Side-chain substitutions in a minibinder against a pyridoxamine 5'-phosphate oxidase family protein

The starting design is a mostly helical, 92-residue minibinder with a short strand lying along an edge strand of its target, a pyridoxamine 5'-phosphate oxidase family protein from Bacillota. All structures here are models, and all effects on binding are predictions made by scoring them.

Target: MNAEKCLQILREIKDVAFATVDESGKPQIRIIDIMLVDSEKLYFCTARGKSFYHQLMKGSNVAITGMNKDYQMIRLNGKAHKLDEQKVWIDRIFKENPSMNNVYPNDSRYVLEAFCIDNGEVEFF

Starting design: QSNFRVNEEKAIAFVDRAVAIVSKKFGPLPEDLAQEVKALALENVLGMKGIVEAYFKKMAEASPEGAKIAAEESKKMTPGSYLALHNEALNQ

Computed backbone of the complex, before any changes:
Amino acid sequence: MNAEKCLQILREIKDVAFATVDESGKPQIRIIDIMLVDSEKLYFCTARGKSFYHQLMKGSNVAITGMNKDYQMIRLNGKAHKLDEQKVWIDRIFKENPSMNNVYPNDSRYVLEAFCIDNGEVEFF
Amino acid sequence: QSNFRVNEEKAIAFVDRAVAIVSKKFGPLPEDLAQEVKALALENVLGMKGIVEAYFKKMAEASPEGAKIAAEESKKMTPGSYLALHNEALNQ
Repeated sequence: MNAEKCLQILREIKDVAFATVDESGKPQIRIIDIMLVDSEKLYFCTARGKSFYHQLMKGSNVAITGMNKDYQMIRLNGKAHKLDEQKVWIDRIFKENPSMNNVYPNDSRYVLEAFCIDNGEVEFF
Repeated sequence: QSNFRVNEEKAIAFVDRAVAIVSKKFGPLPEDLAQEVKALALENVLGMKGIVEAYFKKMAEASPEGAKIAAEESKKMTPGSYLALHNEALNQ
């Protein structure tokens, strides 16, 4: 059984339910696009001004779930961290997801910061 | 390289329930063929639609009678059919 396949299913779904814990310990959730999966690492981004960003910077514990039209359902619990070399990773994310240029044209992309999940537990059912 | 692990116990439990539900609905397979469906589901992370499709394929391989049932039941399947089976497997 292969974690990479489970992560690639999340990438194929793309828009997943993504939970964080706020500073008061309450769960918070929203839909987030999975931007890249490579070498059993899951990459995403968010803007510095969002509550999601603040929650990620305060605590690393996250949960993700998604399901596709074939009823492949994946649940992930892990720890997220902000990547170093932000320009490099944001540019790679936009190269792998060209439609992002429609929402964040030109230099507006750099309001986003890139994060990675590279550890945790994955379930499928 | 990764520190990710798959919860294999939960995956096996789900696949066992899913195949049992599919067997009840469409008829049993020989044990060795049922185990092949389970192995395919675990190896390929199959969802309910993939499990049903693999099951029908094994029914067709098992006998001419199984092939007729698989063909007839496959024509009846809808997104709602797969959703109902998926929900039943989750609720066991």

Binder Arg5 and Asn7 pair with the target's backbone at Gly120 and Val122, while binder Phe4 lies in a hydrophobic pocket alongside. Binder Val45 rests against the target's N-terminal helix, and the binder's last helix covers target Met67, Tyr71, Met73 and Phe125. Each mutant is compared with the template, the best design so far. Substituted residues belong to the binder, and the residues they touch belong to the target.

The first mutant changes serine 2 to arginine and leucine 33 to phenylalanine. Ser2 hydrogen-bonds to the Glu40 backbone, while Leu33 has no steady contact. The pair is predicted to improve binding and becomes the template. Arg2 only grazes Glu40 and Phe33 stays off the target, but binder Asn3 gains hydrogen bonds to Ser39 and Glu40, so the benefit may be indirect.

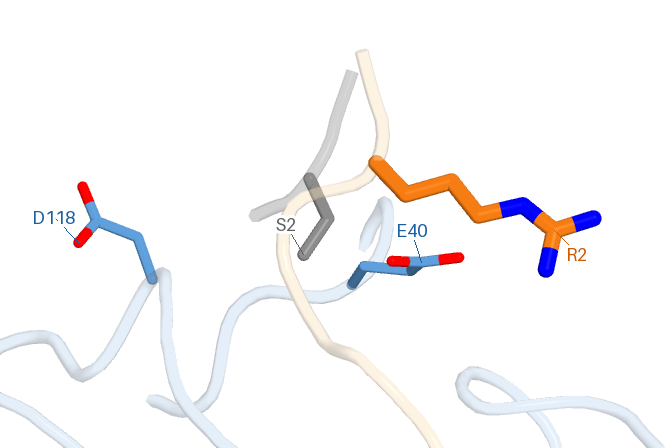
Serine 2 to arginine near Glu40 and Asp118, with the old side chain gray, the new one orange and target residues blue. Only one of the repeated predictions is pictured each time, with dashes for its possible hydrogen bonds; only those that persist from model to model count as bonds in the text.

Next come arginine 2 to tyrosine, glutamate 8 to proline and leucine 46 to threonine. Glu8 rests on Met1; Arg2 and Leu46 make only glancing contacts. Predicted affinity decreases sharply. Tyr2 has no steady partner, and both Pro8 and binder Leu42 are off Met1. Proline may disturb the first helix, though its effect is not isolated.

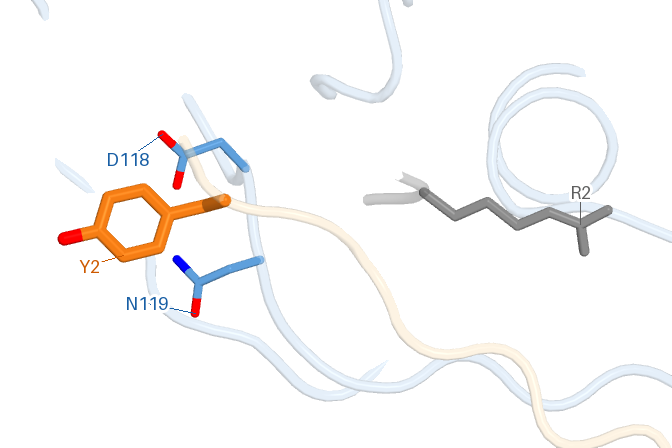
Arginine 2 to tyrosine near Asp118 and Asn119, with the old binder laid onto the new pose.

Glycine 47 to tyrosine and methionine 48 to tyrosine alter residues that skim Asp70 and Tyr71. The mutant is predicted to impair binding severely. Both rings reach the target, but binder Lys49 loses its backbone hydrogen bond with Asp70, and binder Tyr82 leaves Tyr71. The added bulk probably displaces these neighbors.

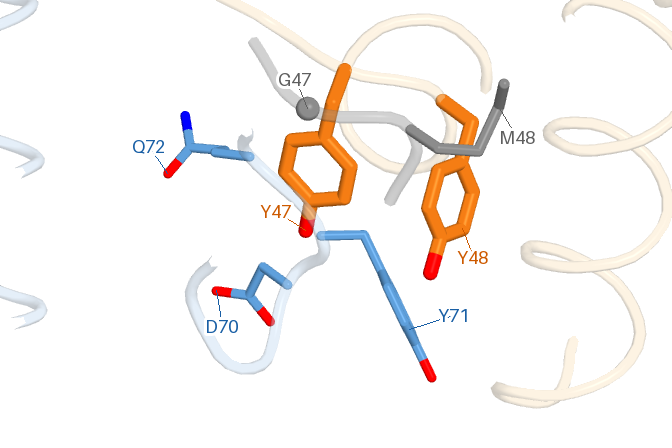
Glycine 47 to tyrosine and methionine 48 to tyrosine beside Asp70, Tyr71 and Gln72.

Phenylalanine 4 to lysine replaces the ring lying against Leu7, Leu76, Ile117 and Val122. Predicted affinity decreases steeply. Lys4 merely brushes Gly120, probably because burying a charge in this greasy pocket costs too much.

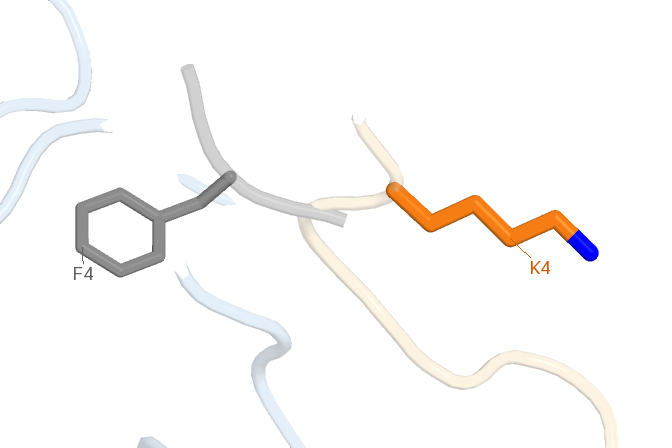
Phenylalanine 4 to lysine, with the old binder laid onto the new pose and no target residue close enough to draw.

Arginine 5 to serine is paired with glutamate 43 to glutamine. Arg5 forms a salt bridge with Glu121, and Glu43 just reaches target Lys5. Predicted affinity is about unchanged, so the template stays. Ser5 loses the bridge but keeps the backbone pairing, which seems to matter more.

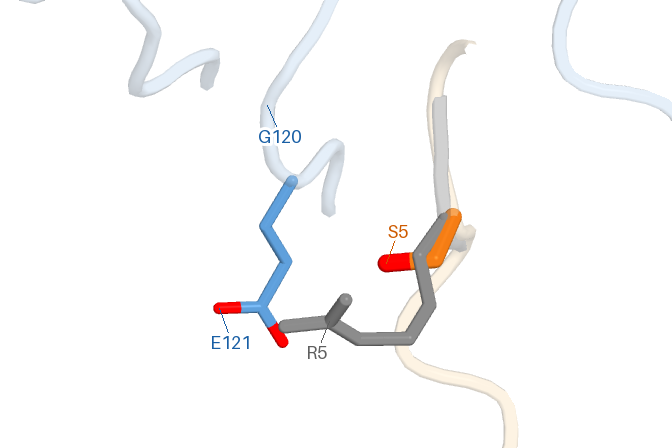
Arginine 5 to serine beside Gly120 and Glu121.

Alanine 11 to isoleucine comes with histidine 86 to valine. Ala11 touches Met1 and Phe124, and His86 touches Met67 and Tyr71. Together they are predicted to impair binding. Val86 trades Met67 for Met73, while Ile11 reaches Glu123 and binder Lys10 loses its salt bridge there. Crowding at 11 or lost coverage at 86 could be responsible.

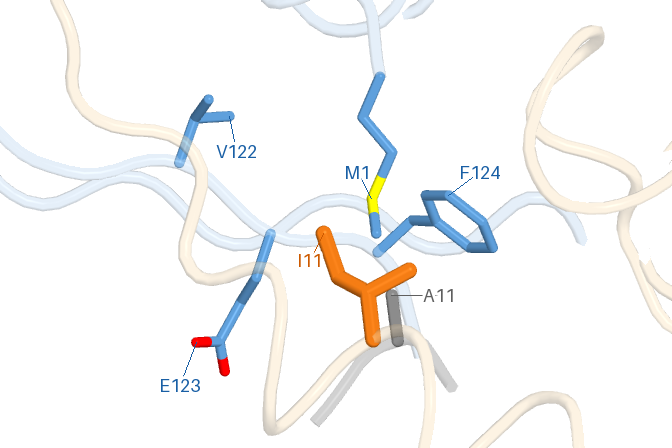
Alanine 11 to isoleucine among Met1, Val122, Glu123 and Phe124.

Phenylalanine 4 to alanine, at the pocket, is combined with leucine 83 to lysine, on Tyr71. Predicted affinity holds roughly level. Ala4 gives up the pocket contacts but makes a backbone hydrogen bond with Glu40, and Lys83 still lies on Tyr71. Unless Lys83 is compensating, underfilling the pocket appears far cheaper than putting a charge at position 4.

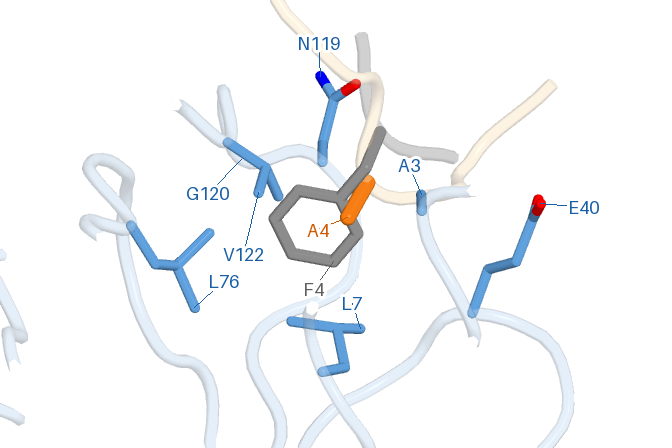
Phenylalanine 4 to alanine near Leu7, Glu40, Leu76 and Val122.

Another mutant carries asparagine 3 to aspartate, phenylalanine 4 to glutamate and glycine 47 to phenylalanine. Asn3 hydrogen-bonds to Ser39 and Glu40, Phe4 fills the pocket, and Gly47 skims Asp70 through Gln72. Predicted affinity decreases drastically, and the model finds no reliable placement. Charge at 4 and bulk at 47 are both suspects, as is an acid near Glu40.

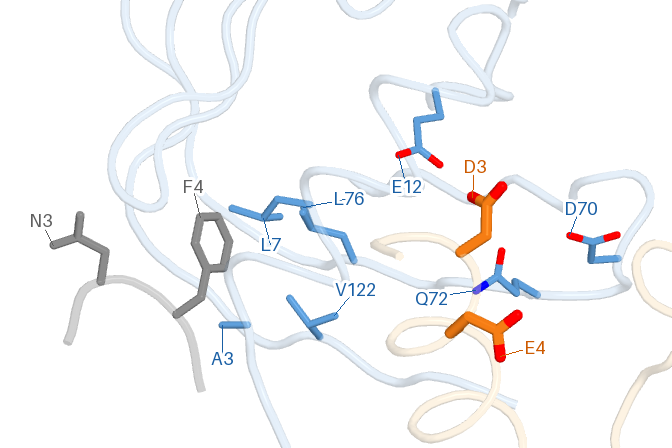
Phenylalanine 4 to glutamate and asparagine 3 to aspartate, laid onto the earlier design's pose, with Leu7, Leu76 and Val122 among the target residues drawn.

Leucine 90 to tyrosine changes a residue resting on Met73 and Phe125. Predicted affinity scarcely moves. Tyr90 keeps both contacts and adds a hydrogen bond to Arg75, which may do little more than replace one to water.

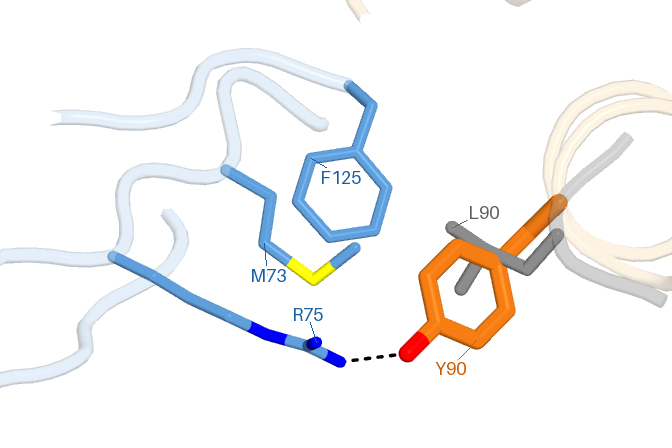
Leucine 90 to tyrosine beside Met73, Arg75 and Phe125.

Arginine 5 to lysine swaps the partner of Glu121 for another positive residue. Binding is predicted to stay much the same. As with serine, the salt bridge goes and the backbone pairing survives, suggesting that the bridge is dispensable.

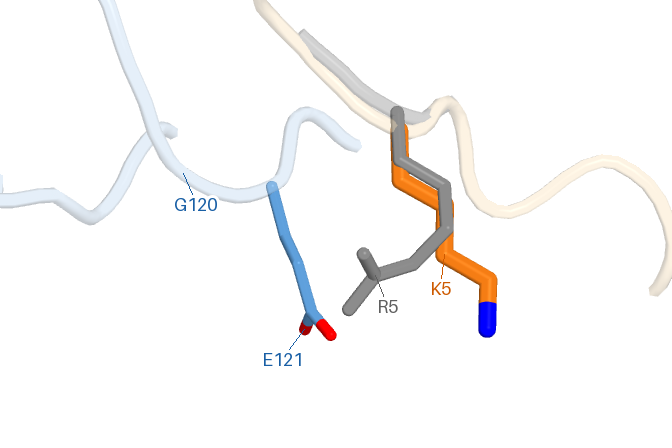
Arginine 5 to lysine beside Gly120 and Glu121.

Histidine 86 to tyrosine alters the ring lying on Met67 and Tyr71. This substitution is predicted to improve binding, and the mutant becomes the template. Tyr86 has the same partners, so the contacts do not explain the gain, although a larger ring may cover them better.

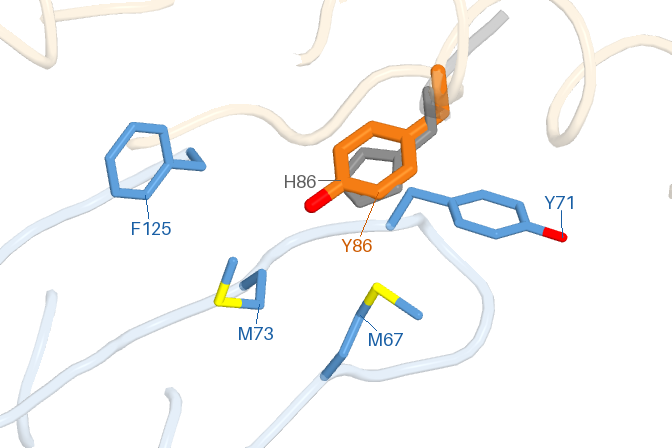
Histidine 86 to tyrosine among Met67, Tyr71, Met73 and Phe125.

Valine 45 to aspartate is tried with serine 81 to glutamate. Val45 sits against target Lys5, Cys6, Ile9 and Phe124, while Ser81 has no steady contact. Predicted affinity decreases. Asp45 gains a salt bridge with target Lys5 and a hydrogen bond to the Met1 backbone, but leaves Cys6, Ile9 and Phe124. That trade may be unfavorable here, or Glu81 may be costly despite staying off the target.

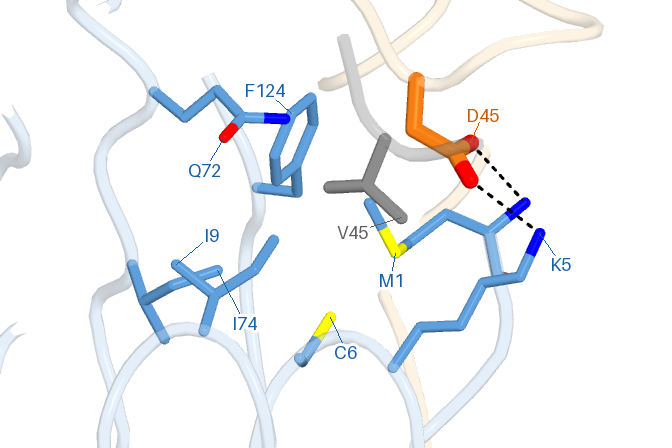
Valine 45 to aspartate near target Met1, Lys5, Cys6, Ile9 and Phe124.

Valine 45 to aspartate is now combined with isoleucine 21 to valine and tyrosine 86 to histidine. Val45 has the same partners as before, Ile21 has none, and Tyr86 covers Met67 and Tyr71. Predicted affinity increases, making this the template. Asp45 forms the same polar bonds but keeps Phe124, His86 lies on Met67 and Phe125, and Val21 stays clear. No substitution can take sole credit, and the value of Asp45 and His86 seems to depend on context.

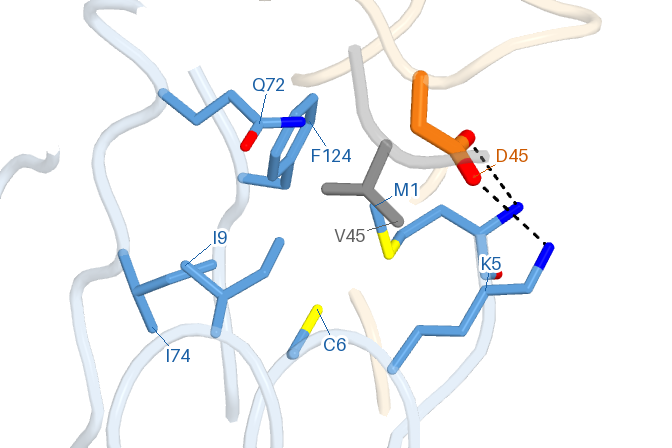
Valine 45 to aspartate near target Met1, Lys5, Gln72 and Phe124.

Arginine 5 to asparagine and valine 6 to lysine alter the binder's strand, where Arg5 bridges to Glu121 and Val6 touches Asn2 and Ala3. They are predicted to impair binding. Asn5 keeps the backbone pairing and Lys6 reaches Met1, Cys6 and Val122, but Asp45 loses Phe124. Since position 5 has tolerated other residues, Lys6 is the likelier cause.

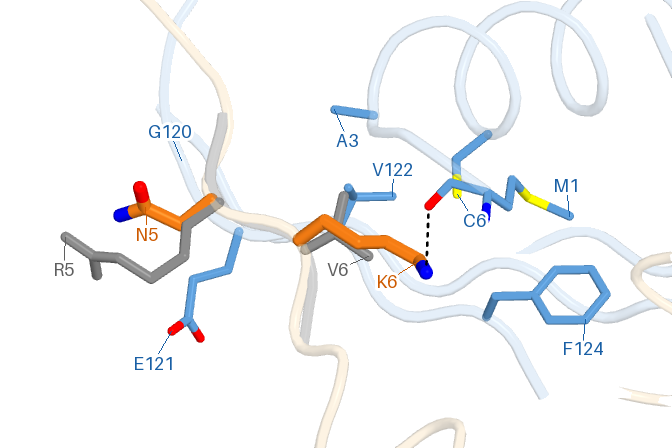
Valine 6 to lysine and arginine 5 to asparagine near Met1, Ala3, Glu121 and Val122.

Tyrosine 82 to phenylalanine removes the hydroxyl from a ring lying on Tyr71. Predicted affinity is essentially unaffected. Phe82 keeps the contact, so the ring apparently suffices.

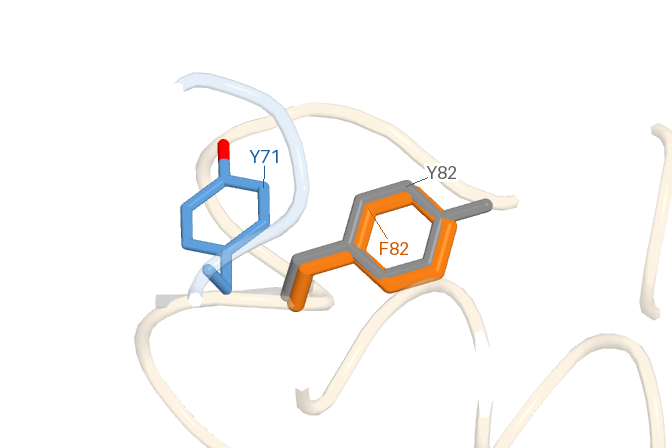
Tyrosine 82 to phenylalanine beside Tyr71.

Valine 6 to serine accompanies glutamate 8 to serine. Val6 touches Asn2 and Ala3, while Glu8 now only grazes Met1. Predicted affinity decreases. Ser8 has no steady contact, and Ser6 abandons valine's partners to hydrogen-bond with the Met1 backbone, which Asp45 stops doing. Position 6 may need a nonpolar, strand-favoring residue.

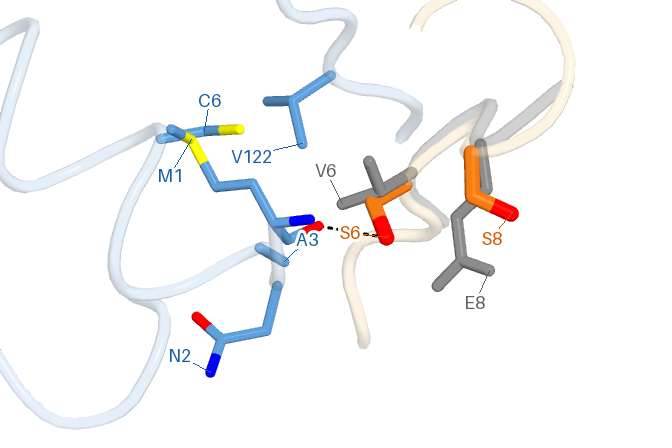
Valine 6 to serine and glutamate 8 to serine near Met1, Asn2 and Ala3.

Valine 6 to serine returns with glycine 47 to methionine and tyrosine 82 to phenylalanine. The old residues lie by Asn2 and Ala3, Asp70 through Gln72, and Tyr71, respectively. The combination is predicted to impair binding greatly, and no dependable pose emerges. Phe82 is neutral alone, which points to Ser6, Met47 or both.

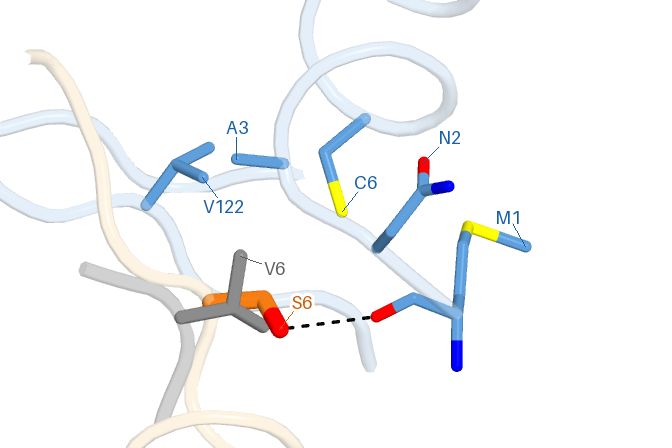
Valine 6 to serine near Met1, Asn2, Ala3, Cys6 and Val122.

Methionine 48 to alanine shortens a residue whose backbone hydrogen-bonds with that of Tyr71. Predicted affinity stays about the same. Ala48 keeps the bond, so the long side chain seems unnecessary.

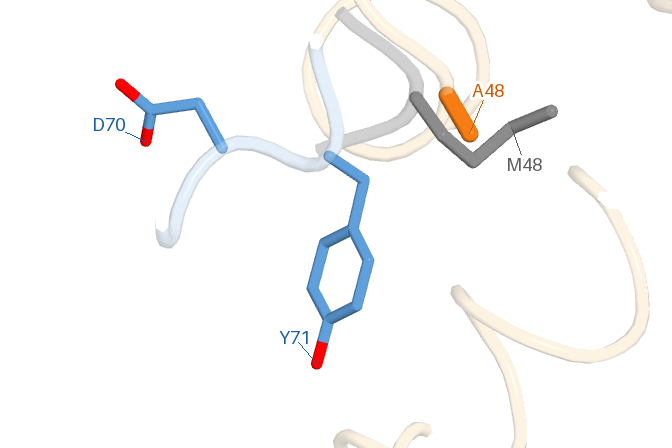
Methionine 48 to alanine beside Asp70 and Tyr71.

The best design overall is the template carrying serine 2 to arginine, isoleucine 21 to valine, leucine 33 to phenylalanine and valine 45 to aspartate, with histidine restored at 86. Its interface is modelled with confidence, and its predicted affinity is far higher than at the start.

Final design: QRNFRVNEEKAIAFVDRAVAVVSKKFGPLPEDFAQEVKALALENDLGMKGIVEAYFKKMAEASPEGAKIAAEESKKMTPGSYLALHNEALNQ

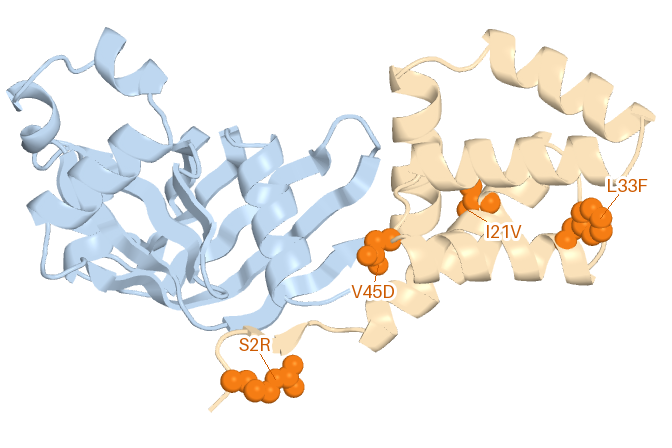
The final complex, with the target pale blue, the binder pale orange and side chains that differ from the start as orange spheres.

For this target, the predictions favor backbone pairing from binder positions 3, 5 and 7 to target Gly120 and Val122, and from binder positions 48 and 49 to target Tyr71 and Asp70. The side chain at 5 can vary, and alanine is enough at 48. Binder position 4 suits a nonpolar residue facing the pocket at target Leu7, Leu76 and Ile117, and position 6 fares best as valine. At 45, aspartate can engage target Met1 and Lys5, though it is favored only in the combination that keeps contact with target Phe124. Rings at binder positions 82 and 86 and a large hydrophobic residue at 90 cover target Tyr71, Met67, Met73 and Phe125.

The predictions argue against charge at binder position 4 and, from combined substitutions only, against polar residues at 6, proline at 8 and bulky replacements for Gly47. They also give no automatic reward for an extra hydrogen bond or salt bridge, so a new contact is best weighed against those it displaces.